# Design review: a nanobody against a bacterial PIN domain-containing protein

The target is a bacterial PIN domain-containing protein.

Target sequence: MNNFPNYVLDTNIFVSALLFKNSQPRQALDKARHQGNILMSQAIWQEIIQVLARPKFEKYVTAIERDLFLGWLAESVNFIEISKTIVACRDAKDDKFLELAVNGDAELIVSGDEDLLILNPFQEIAIVTVRQFLEME

Starting nanobody, numbered sequentially along the chain: EVQLVESGGGLVQPGGSLRLSCAASGGTISSDVMGWFRQAPGKEREFVAAIMVDFSYAAYADSVKGRFTISADNSKNTAYLQMNSLKPEDTAVYYCAKISFGGSYDWGQGTLVTVSS

This is the structural model for those sequences.
Amino acid sequence: MNNFPNYVLDTNIFVSALLFKNSQPRQALDKARHQGNILMSQAIWQEIIQVLARPKFEKYVTAIERDLFLGWLAESVNFIEISKTIVACRDAKDDKFLELAVNGDAELIVSGDEDLLILNPFQEIAIVTVRQFLEME
Amino acid sequence: EVQLVESGGGLVQPGGSLRLSCAASGGTISSDVMGWFRQAPGKEREFVAAIMVDFSYAAYADSVKGRFTISADNSKNTAYLQMNSLKPEDTAVYYCAKISFGGSYDWGQGTLVTVSS
């Protein structure tokens, strides 16, 4: 193992990165994969799949493009088994990002979700916006 | 508008190999998904392989996994399909496609591959 940092990205970063190749979420995905380890949990993985399966995305993304992205992503991320439960967010659906970060010893969480951002820092884990992440050295 | 021109098709014996090329003009392929499809007589066009060029990540139809390899060369603006261990069932017209976000396909004219004794 090397000293590369562990990162958690929220679901919308992955979805937007696929949909918009010149976007800040795409730049964040590229930065994270080149500078560190992107962590993943089964719960977040299932959420990405469920979001990309929504009919409204069919006019933006072909099944071929989606399946290639998901295949690449599955091979590119570090899947973490969740053993420690976290209950902290106002919206309980967001607890899975904190769980991943704690169980995977993440250095930071990248998110635009105010319910996560107000908890910064969480157990010494930084919670930053996409813009803040892109501005970091 | 991207224009795609396939080449490299021909007649080959079972077990043989061919390399198809798909040269693009009027646009770059570097940010695109490039694909190969094939259509046998009387059948619908079917997926063979695709590559996300900027991630160098490829996927294949089950019928060709382990035998075919898709690749791209950005310096030549060209996608390739290396076809090994060819079978009579691989006989088809092979089409290159540029697959754009929003489900828009740009197609080549096709190149015929015949696998026969």
């Amino acid at each position: 193992m090397n000293n590369f940092p562990n990162y958690v990205l929220d679901t919308n970063i992955f979805v937007s990165a696929l949909l918009f190749k010149n976007s800040q979420p795409r730049q964040a995905l590229d930065k994270a994969r080149h500078q560190g380890n992107i962590l993943m949990s089964q719960a977040i993985w299932q959420e990405i799949i469920q979001v990309l399966a929504r009919p409204k995305f069919e006019k933006y993304v072909t099944a071929i493009e989606r399946d290639l992205f998901l295949g690449w992503l599955a091979e590119s991320v570090n899947f973490i088994e969740i053993s420690k439960t976290i209950v902290a967010c106002r919206d309980a659906k967001d607890d899975k990002f904190l769980e991943l970060a704690v169980n995977g010893d993440a250095e930071l969480i990248v998110s635009g979700d105010e319910d996560l951002l107000i908890l910064n820092p969480f157990q010494e884990i930084a919670i930053v916006t996409v813009r803040q992440f892109l501005e970091m050295e | 508008e991207v224009q795609l021109v396939e080449s490299g098709g021909g007649l080959v014996q079972p077990g043989g190999s061919l390399r198809l090329s798909c040269a693009a003009s009027g646009g770059t392929i570097s940010s695109d998904v490039m694909g190969w499809f094939r259509q046998a007589p009387g059948k619908e066009r079917e997926f063979v392989a695709a590559i996300m060029v900027d991630f160098s990540y490829a996927a294949y139809a089950d019928s060709v996994k382990g035998r075919f390899t898709i690749s791209a060369d950005n310096s030549k603006n060209t996608a390739y399909l290396q076809m090994n261990s060819l079978k009579p069932e691989d006989t088809a017209v092979y089409y290159c496609a540029k697959i754009s976000f929003g489900g828009s396909y740009d197609w080549g004219q096709g190149t015929l591959v015949t696998v026969s004794s």

All structures and outcomes here are computed predictions, and no binding has been measured.

## Round 1: Ala59Thr/Gly102Asp

In the binder's CDR2, Ala59 rests on target Leu68, while Gly102 in CDR3 forms a backbone hydrogen bond with target Tyr60. The pair is computed to be unfavorable, so the starting design remains the incumbent.

Thr59 still meets target Leu68, but Asp102 only grazes target Lys59 and Tyr60, and binder Phe37 loses target Ile64. Replacing the flexible glycine may disturb the loop, though neither swap is tested alone.

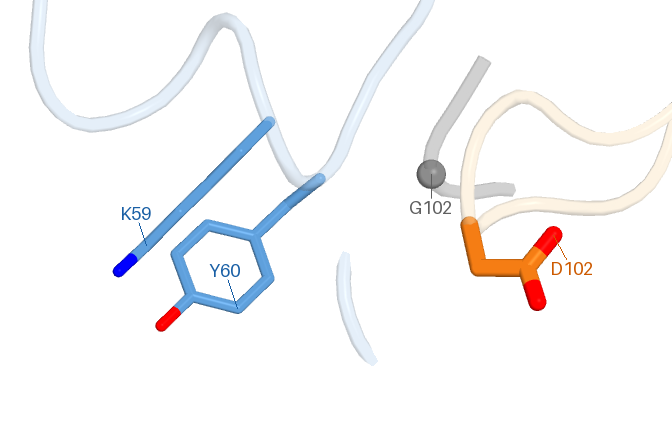
Gly102Asp near target Lys59 and Tyr60, with the old side chain gray, the new one orange and target residues blue. These views use one predicted model apiece and draw its polar contacts as dashes; the description keeps to bonds found in a majority of the models.

## Round 2: Asp54Ser/Phe55Gly

In CDR2, Asp54 forms a salt bridge with target Arg26, and Phe55 lies against target Arg26, Arg33 and Trp72. Replacing both is computed to be strongly unfavorable.

The binder can no longer be placed reliably. Losing a charge and a large nonpolar surface together probably leaves this loop little to hold on with.

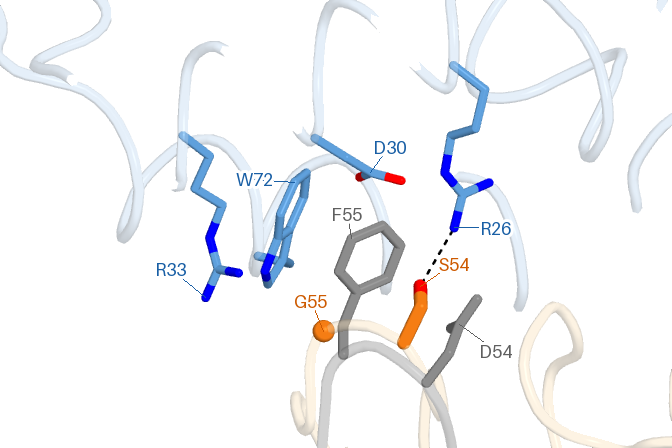
Asp54Ser/Phe55Gly with target Arg26, Asp30, Arg33 and Trp72.

## Round 3: Phe55Gln/Phe101Leu

Binder Phe55 covers target Arg26, Arg33 and Trp72. Phe101 in CDR3 contacts target Leu18, Lys21 and Glu65, and its backbone hydrogen-bonds to that glutamate. These swaps are computed to be unfavorable.

Gln55 stays against target Trp72 and hydrogen-bonds to it and Arg33. Leu101 makes only glancing contacts, while binder Tyr105 gains target Thr62. The new contacts apparently do not repay the packing lost with the two rings.

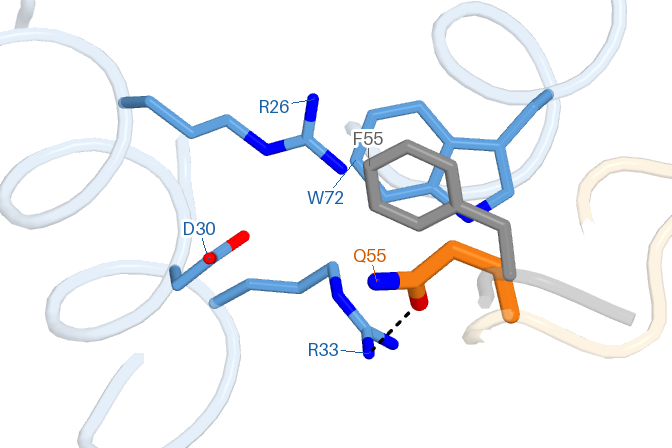
Phe55Gln among target Arg26, Asp30, Arg33 and Trp72.

## Round 4: Ser31Asp/Met52Asp

Ser31 in CDR1 hydrogen-bonds through its backbone to target Lys21, and Met52 in CDR2 sits against target Leu68, Phe69 and Trp72. The result is computed to be favorable, and both swaps enter the incumbent.

Asp31 keeps the backbone bond, Asp52 lightly touches target Lys21 and Leu68, and binder Phe55 now reaches target Phe69. Negative charge near the lysine may help, as may the room freed by the methionine, but the two swaps cannot be separated.

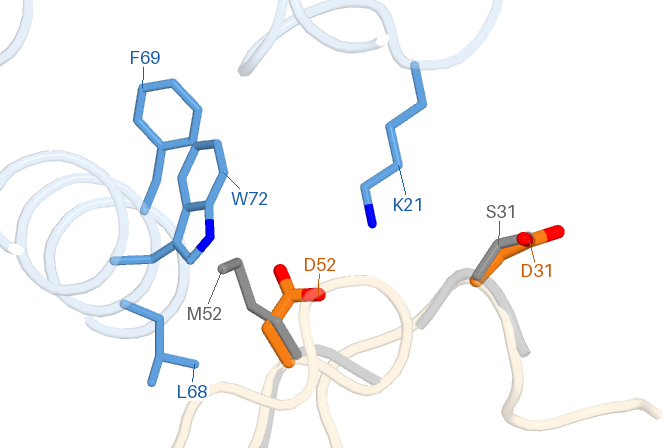
Ser31Asp/Met52Asp with target Lys21, Leu68, Phe69 and Trp72.

## Round 5: Asp52Gly/Phe101Tyr

In the incumbent, Asp52 brushes target Lys21 and Leu68, and Phe101 now lies on target Leu19 and Phe20. This combination is computed to be unfavorable.

Gly52 retains only a faint contact with target Leu68, and Tyr101 rests on target Lys21 instead. The added hydroxyl may suit the nonpolar patch poorly, and removing the aspartate's charge could also contribute.

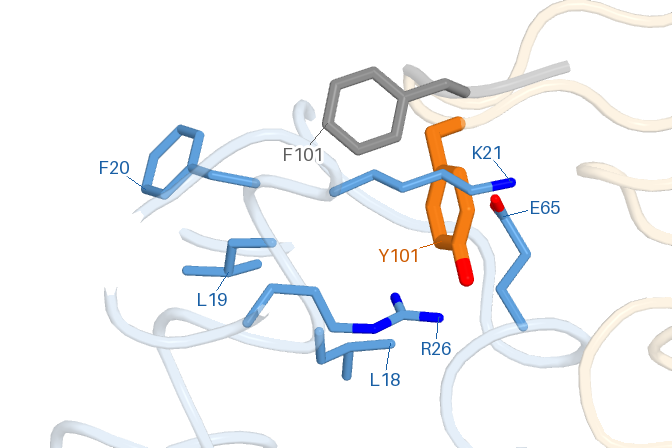
Phe101Tyr near target Leu18, Leu19, Phe20 and Lys21.

## Round 6: Ile99Phe/Gly103Ala

Both positions lie in CDR3: Ile99 fits against target Thr62, Ile64 and Glu65, and Gly103 skims target Tyr60, Thr62 and Glu65. Against the incumbent, the variant is computed to be strongly unfavorable.

Phe99 keeps target Ile64 and Glu65 but loses Thr62, and Ala103 just reaches target Tyr60. Binder Ala59 gains packing on target Leu68, while binder Tyr57 loses its hydrogen bond to the backbone of target Gly71. The bulkier ring may shift the binder enough to disturb CDR2.

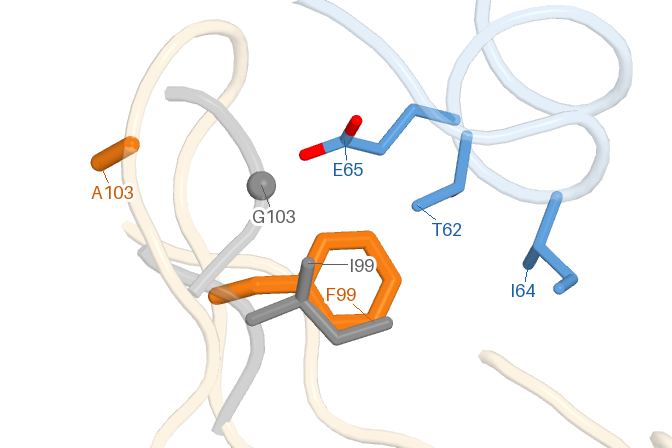
Ile99Phe/Gly103Ala beside target Thr62, Ile64 and Glu65.

## Round 7: Asp54Glu/Gly102Pro

Binder Asp54 pairs with target Arg26, and binder Gly102 lies loosely beside target Lys59 and Tyr60. Together the swaps are computed to be highly unfavorable.

No dependable pose emerges. Glutamate preserves the charge with a longer reach, whereas proline restricts the backbone and removes its amide hydrogen. Proline looks the more disruptive, but either could be responsible.

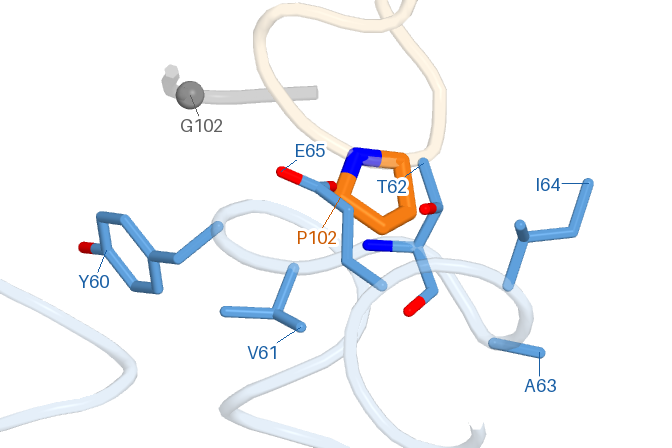
Gly102Pro laid onto the incumbent's pose, beside target residues Tyr60 through Glu65.

## Round 8: Ala59Ile/Ser104Asn

Binder Ala59 makes only marginal contact with target Leu68, and Ser104 in CDR3 has no consistent partner. The change is computed to be favorable, and the incumbent takes both swaps.

Ile59 packs against target Leu68, while Asn104 still has no stable contact. A larger aliphatic side chain meeting a leucine on the target helix is the likelier explanation, although an indirect effect of Asn104 remains possible.

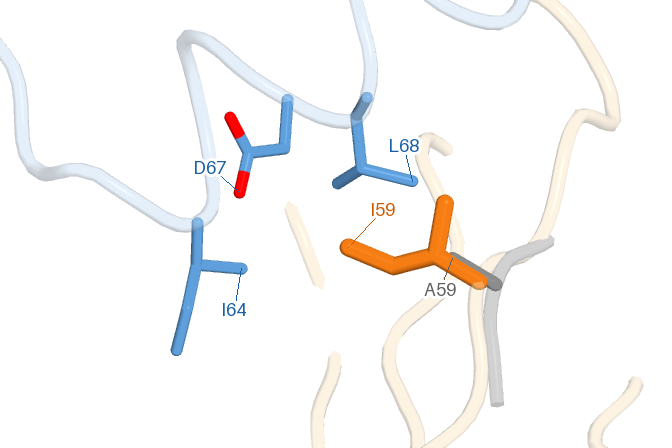
Ala59Ile with target Ile64, Asp67 and Leu68.

## Round 9: Ile51Tyr/Ile59Phe

In CDR2, Ile51 scarcely reaches target Leu68, and Ile59 rests against it. Making both aromatic is computed to be strongly unfavorable.

The predicted complex is too uncertain for contacts to be read. A ring at binder position 59 may crowd the target helix, or Tyr51 may upset the nanobody's own packing.

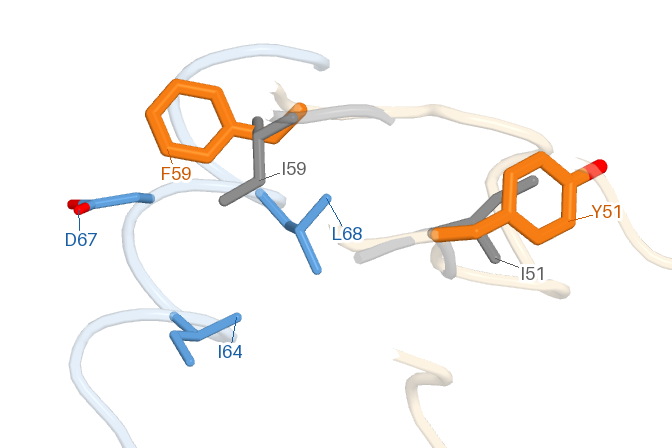
Ile51Tyr/Ile59Phe near target Ile64, Asp67 and Leu68.

## Round 10: Ile59Ala/Tyr105Pro

Binder Ile59 contacts target Leu68, and Tyr105 in CDR3 leans on target Thr62. By a wide margin, this round is computed to be unfavorable.

The variant has no trustworthy placement. Earlier designs dock with Ala59, so the reversion alone seems an insufficient cause. Pro105, which removes a ring and constrains the backbone, probably contributes.

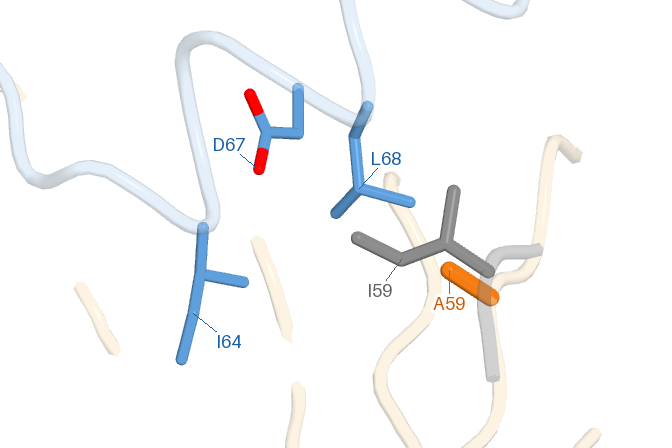
Ile59Ala beside target Ile64, Asp67 and Leu68.

## Round 11: Ala50Met/Tyr57His

In CDR2, Ala50 grazes target Ile64 and Leu68. Binder Tyr57 lies across target Leu68, Gly71, Trp72 and Glu75, hydrogen-bonding to Glu75 and the Gly71 backbone. The pair is computed to be very unfavorable.

No reliable binding mode remains. Histidine is probably too short to reproduce the tyrosine's hydrogen bonds, and methionine may not fit the alanine's space.

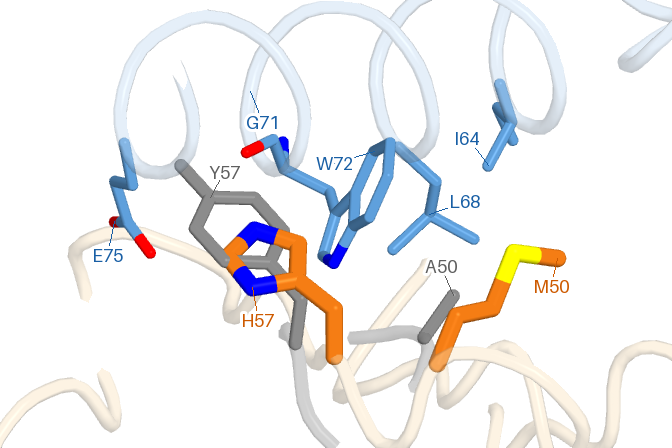
Ala50Met/Tyr57His with target Ile64, Leu68, Gly71, Trp72 and Glu75.

## Round 12: Asp31Ser/Tyr105Gly

The incumbent's Asp31 only brushes target Lys21, while its Tyr105 sits on target Thr62. These replacements are computed to be unfavorable.

Ser31 keeps the light contact, but Gly105 has no lasting partner. Binder Ile99 picks up target Thr62, and binder Phe101 meets target Tyr60. Those gains seem not to offset the missing ring, the missing charge, or both.

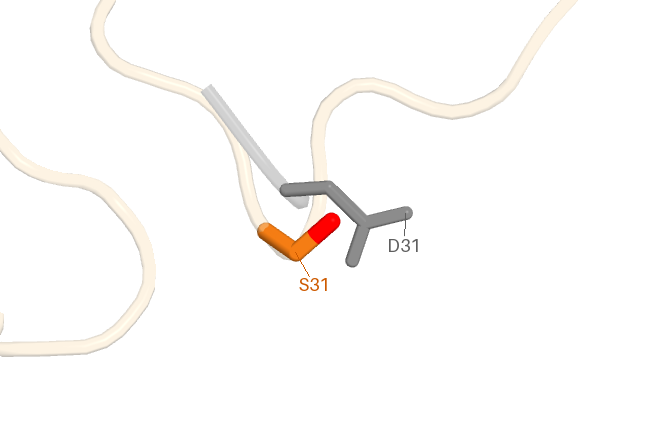
Asp31Ser, with no target residue close enough to be drawn.

## Round 13: Asp31Ser/Phe55Gly

Binder Asp31 lies at the edge of target Lys21, and binder Phe55 spans target Arg26, Arg33, Phe69 and Trp72. The outcome is computed to be strongly unfavorable.

Ser31 forms a backbone hydrogen bond to target Lys21, but Gly55 holds nothing consistently. Binder Asp52 also loses its packing on target Leu68, and binder Asp54 its salt bridge to target Arg26. Round 12 shares Asp31Ser and costs less, which suggests that the side chain at 55 helps seat the surrounding loop.

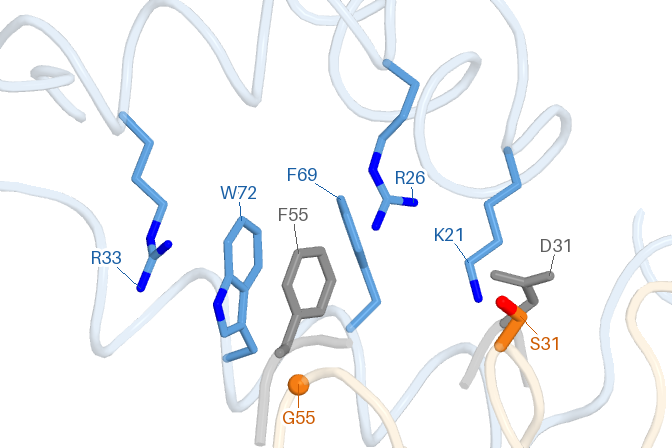
Asp31Ser/Phe55Gly with target Lys21, Arg26, Arg33, Phe69 and Trp72.

## Round 14: Asp52Leu/Ile59Phe

Binder Asp52 and Ile59 both press on target Leu68 in the incumbent. The double swap is computed to be highly unfavorable.

The pose is uncertain, so contacts offer no explanation. Ile59Phe also appears in round 9, with the same result, which fits a size limit there. It is never tested alone, however, and Leu52 may share the blame.

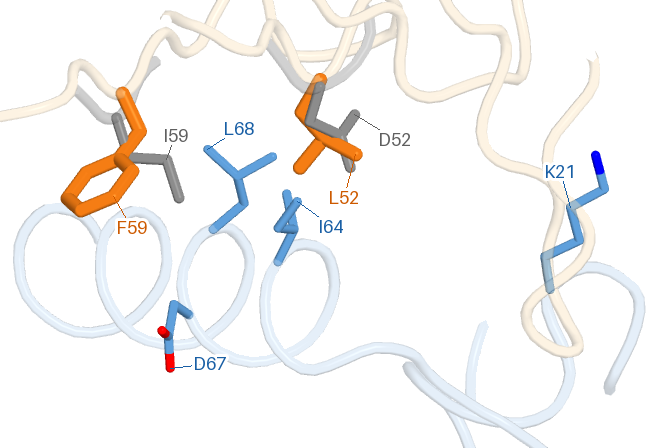
Asp52Leu/Ile59Phe near target Lys21, Ile64, Asp67 and Leu68.

## Round 15: Tyr57Pro/Ile99Leu

Binder Tyr57 packs along the target helix from Leu68 to Glu75, bonding to Gly71 and Glu75. Binder Ile99 meets target Ile64 and Glu65. This variant is computed to be strongly unfavorable.

It finds no well-defined position on the target. Proline removes both ring and hydroxyl and may distort CDR2, which probably outweighs the subtler change of branching at 99.

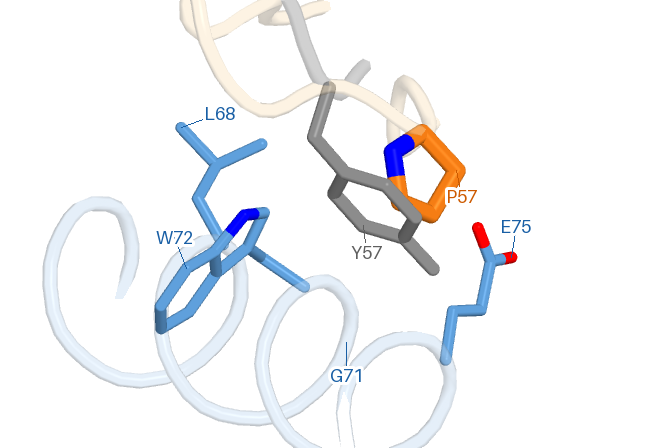
Tyr57Pro beside target Leu68, Gly71, Trp72 and Glu75.

## Round 16: Phe55Gly/Ile59Ala

Binder Phe55 contacts target Arg26, Arg33, Phe69 and Trp72, and binder Ile59 contacts target Leu68. Shortening both is computed to be very unfavorable.

The complex cannot be modelled with confidence. Every variant with Gly55 has fared much worse than its incumbent, and trimming Ile59 plausibly removes further nonpolar support from CDR2.

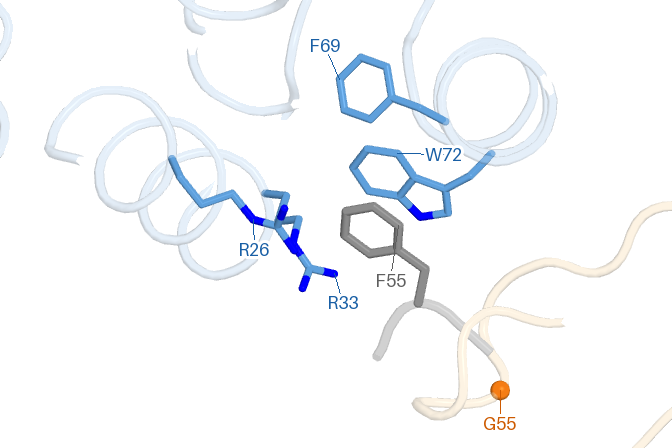
Phe55Gly laid onto the incumbent's pose, with target Arg26, Arg33, Phe69 and Trp72.

## Round 17: Asp31Asn/Phe55Leu

Binder Asp31 lightly touches target Lys21, while binder Phe55 lies among target Arg26, Arg33, Phe69 and Trp72. The swaps are computed to be roughly neutral, and the incumbent stays.

Asn31 remains near target Lys21, and Leu55 keeps only target Trp72. Binder Asp52 gains a salt bridge to target Lys21 as binder Asp54 loses its own to target Arg26. Leucine may supply enough nonpolar bulk, with one ion pair perhaps offsetting the other.

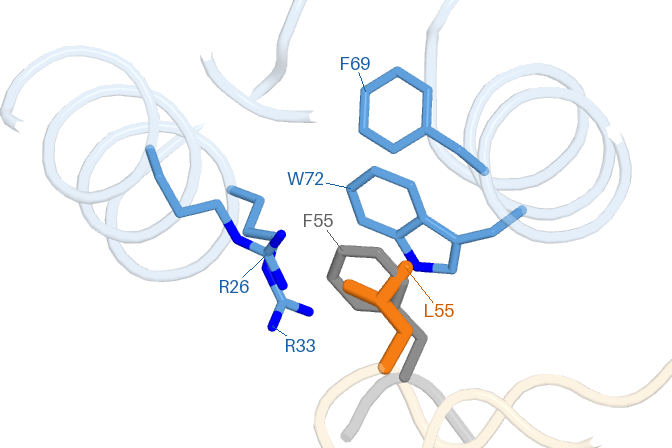
Phe55Leu among target Arg26, Arg33, Phe69 and Trp72.

## Round 18: Asp31Trp/Gly103Ala

Binder Asp31 grazes target Lys21, and binder Gly103 passes close to target Tyr60, Thr62 and Glu65. This pair is computed to be favorable and joins the incumbent.

Trp31 hydrogen-bonds through its backbone to target Lys21, and Ala103 bonds backbone to backbone with target Tyr60. Binder Val33, Ile99 and Phe101 gain packing on target Glu65, Thr62 and Tyr60, respectively. The benefit may come from better-seated loops, though neither swap can take sole credit. Because Gly103Ala is accepted here, Ile99Phe becomes the likelier problem in round 6, allowing for the different background.

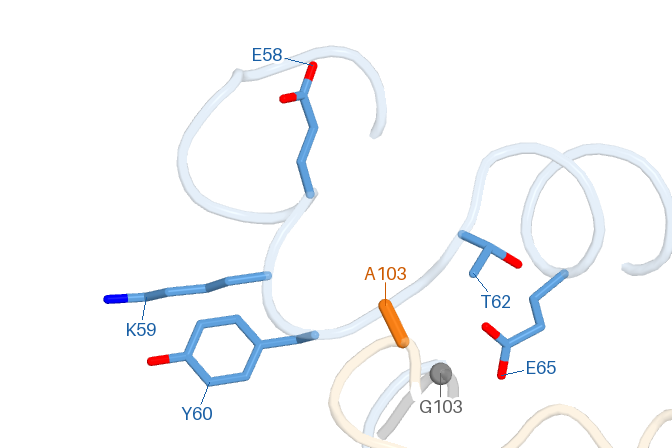
Gly103Ala with target Glu58, Lys59, Tyr60, Thr62 and Glu65.

## The best design

The round 18 design is best overall and is computed to be far more favorable than the start, with a confidently predicted interface. It carries Ser31Trp/Met52Asp/Ala59Ile/Gly103Ala/Ser104Asn.

Final sequence: EVQLVESGGGLVQPGGSLRLSCAASGGTISWDVMGWFRQAPGKEREFVAAIDVDFSYAIYADSVKGRFTISADNSKNTAYLQMNSLKPEDTAVYYCAKISFGANYDWGQGTLVTVSS

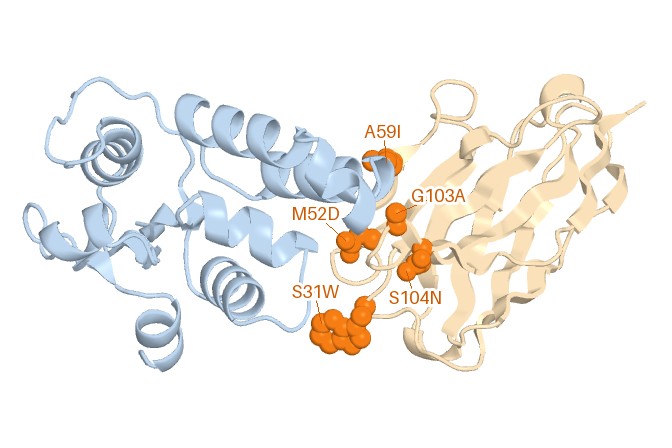
The whole final complex, with the target pale blue, the binder pale orange and side chains that differ from the start as orange spheres.

## What this target wants from a binder

The predictions favor nonpolar coverage of the target helix bearing Ile64, Leu68, Phe69 and Trp72. All swaps come in pairs, so preferences at single positions are inferences.

In CDR2, they favor Tyr57, which combines packing with hydrogen bonds to target Gly71 and Glu75. Position 55 suits a sizeable hydrophobic residue against target Trp72, either phenylalanine or, in one pairing, leucine. Isoleucine at 59 and aspartate at 52 are the best-supported choices beside target Leu68. Binder Asp54 pairs with target Arg26, but it also lies near the like-charged target Asp30, and its salt bridge appears dispensable in round 17.

In CDR3, the favored arrangement puts Ile99 against target Thr62, Ile64 and Glu65, Phe101 on target Leu19, Phe20 and Tyr60, and Tyr105 on target Thr62. The binder's small Gly102 and Ala103 bond to the backbone of target Tyr60. Binder position 31 reaches target Lys21 through its backbone and accepts varied side chains, with tryptophan in the best design. Binder Val33 and the framework's Phe37 and Phe47 also contact the helix, but remain untested.

The predictions argue against glycine at binder positions 55 and 105, phenylalanine at 59 and 99, proline at 57, 102 and 105, and the other tested replacements of Tyr57, Phe101 and Gly102.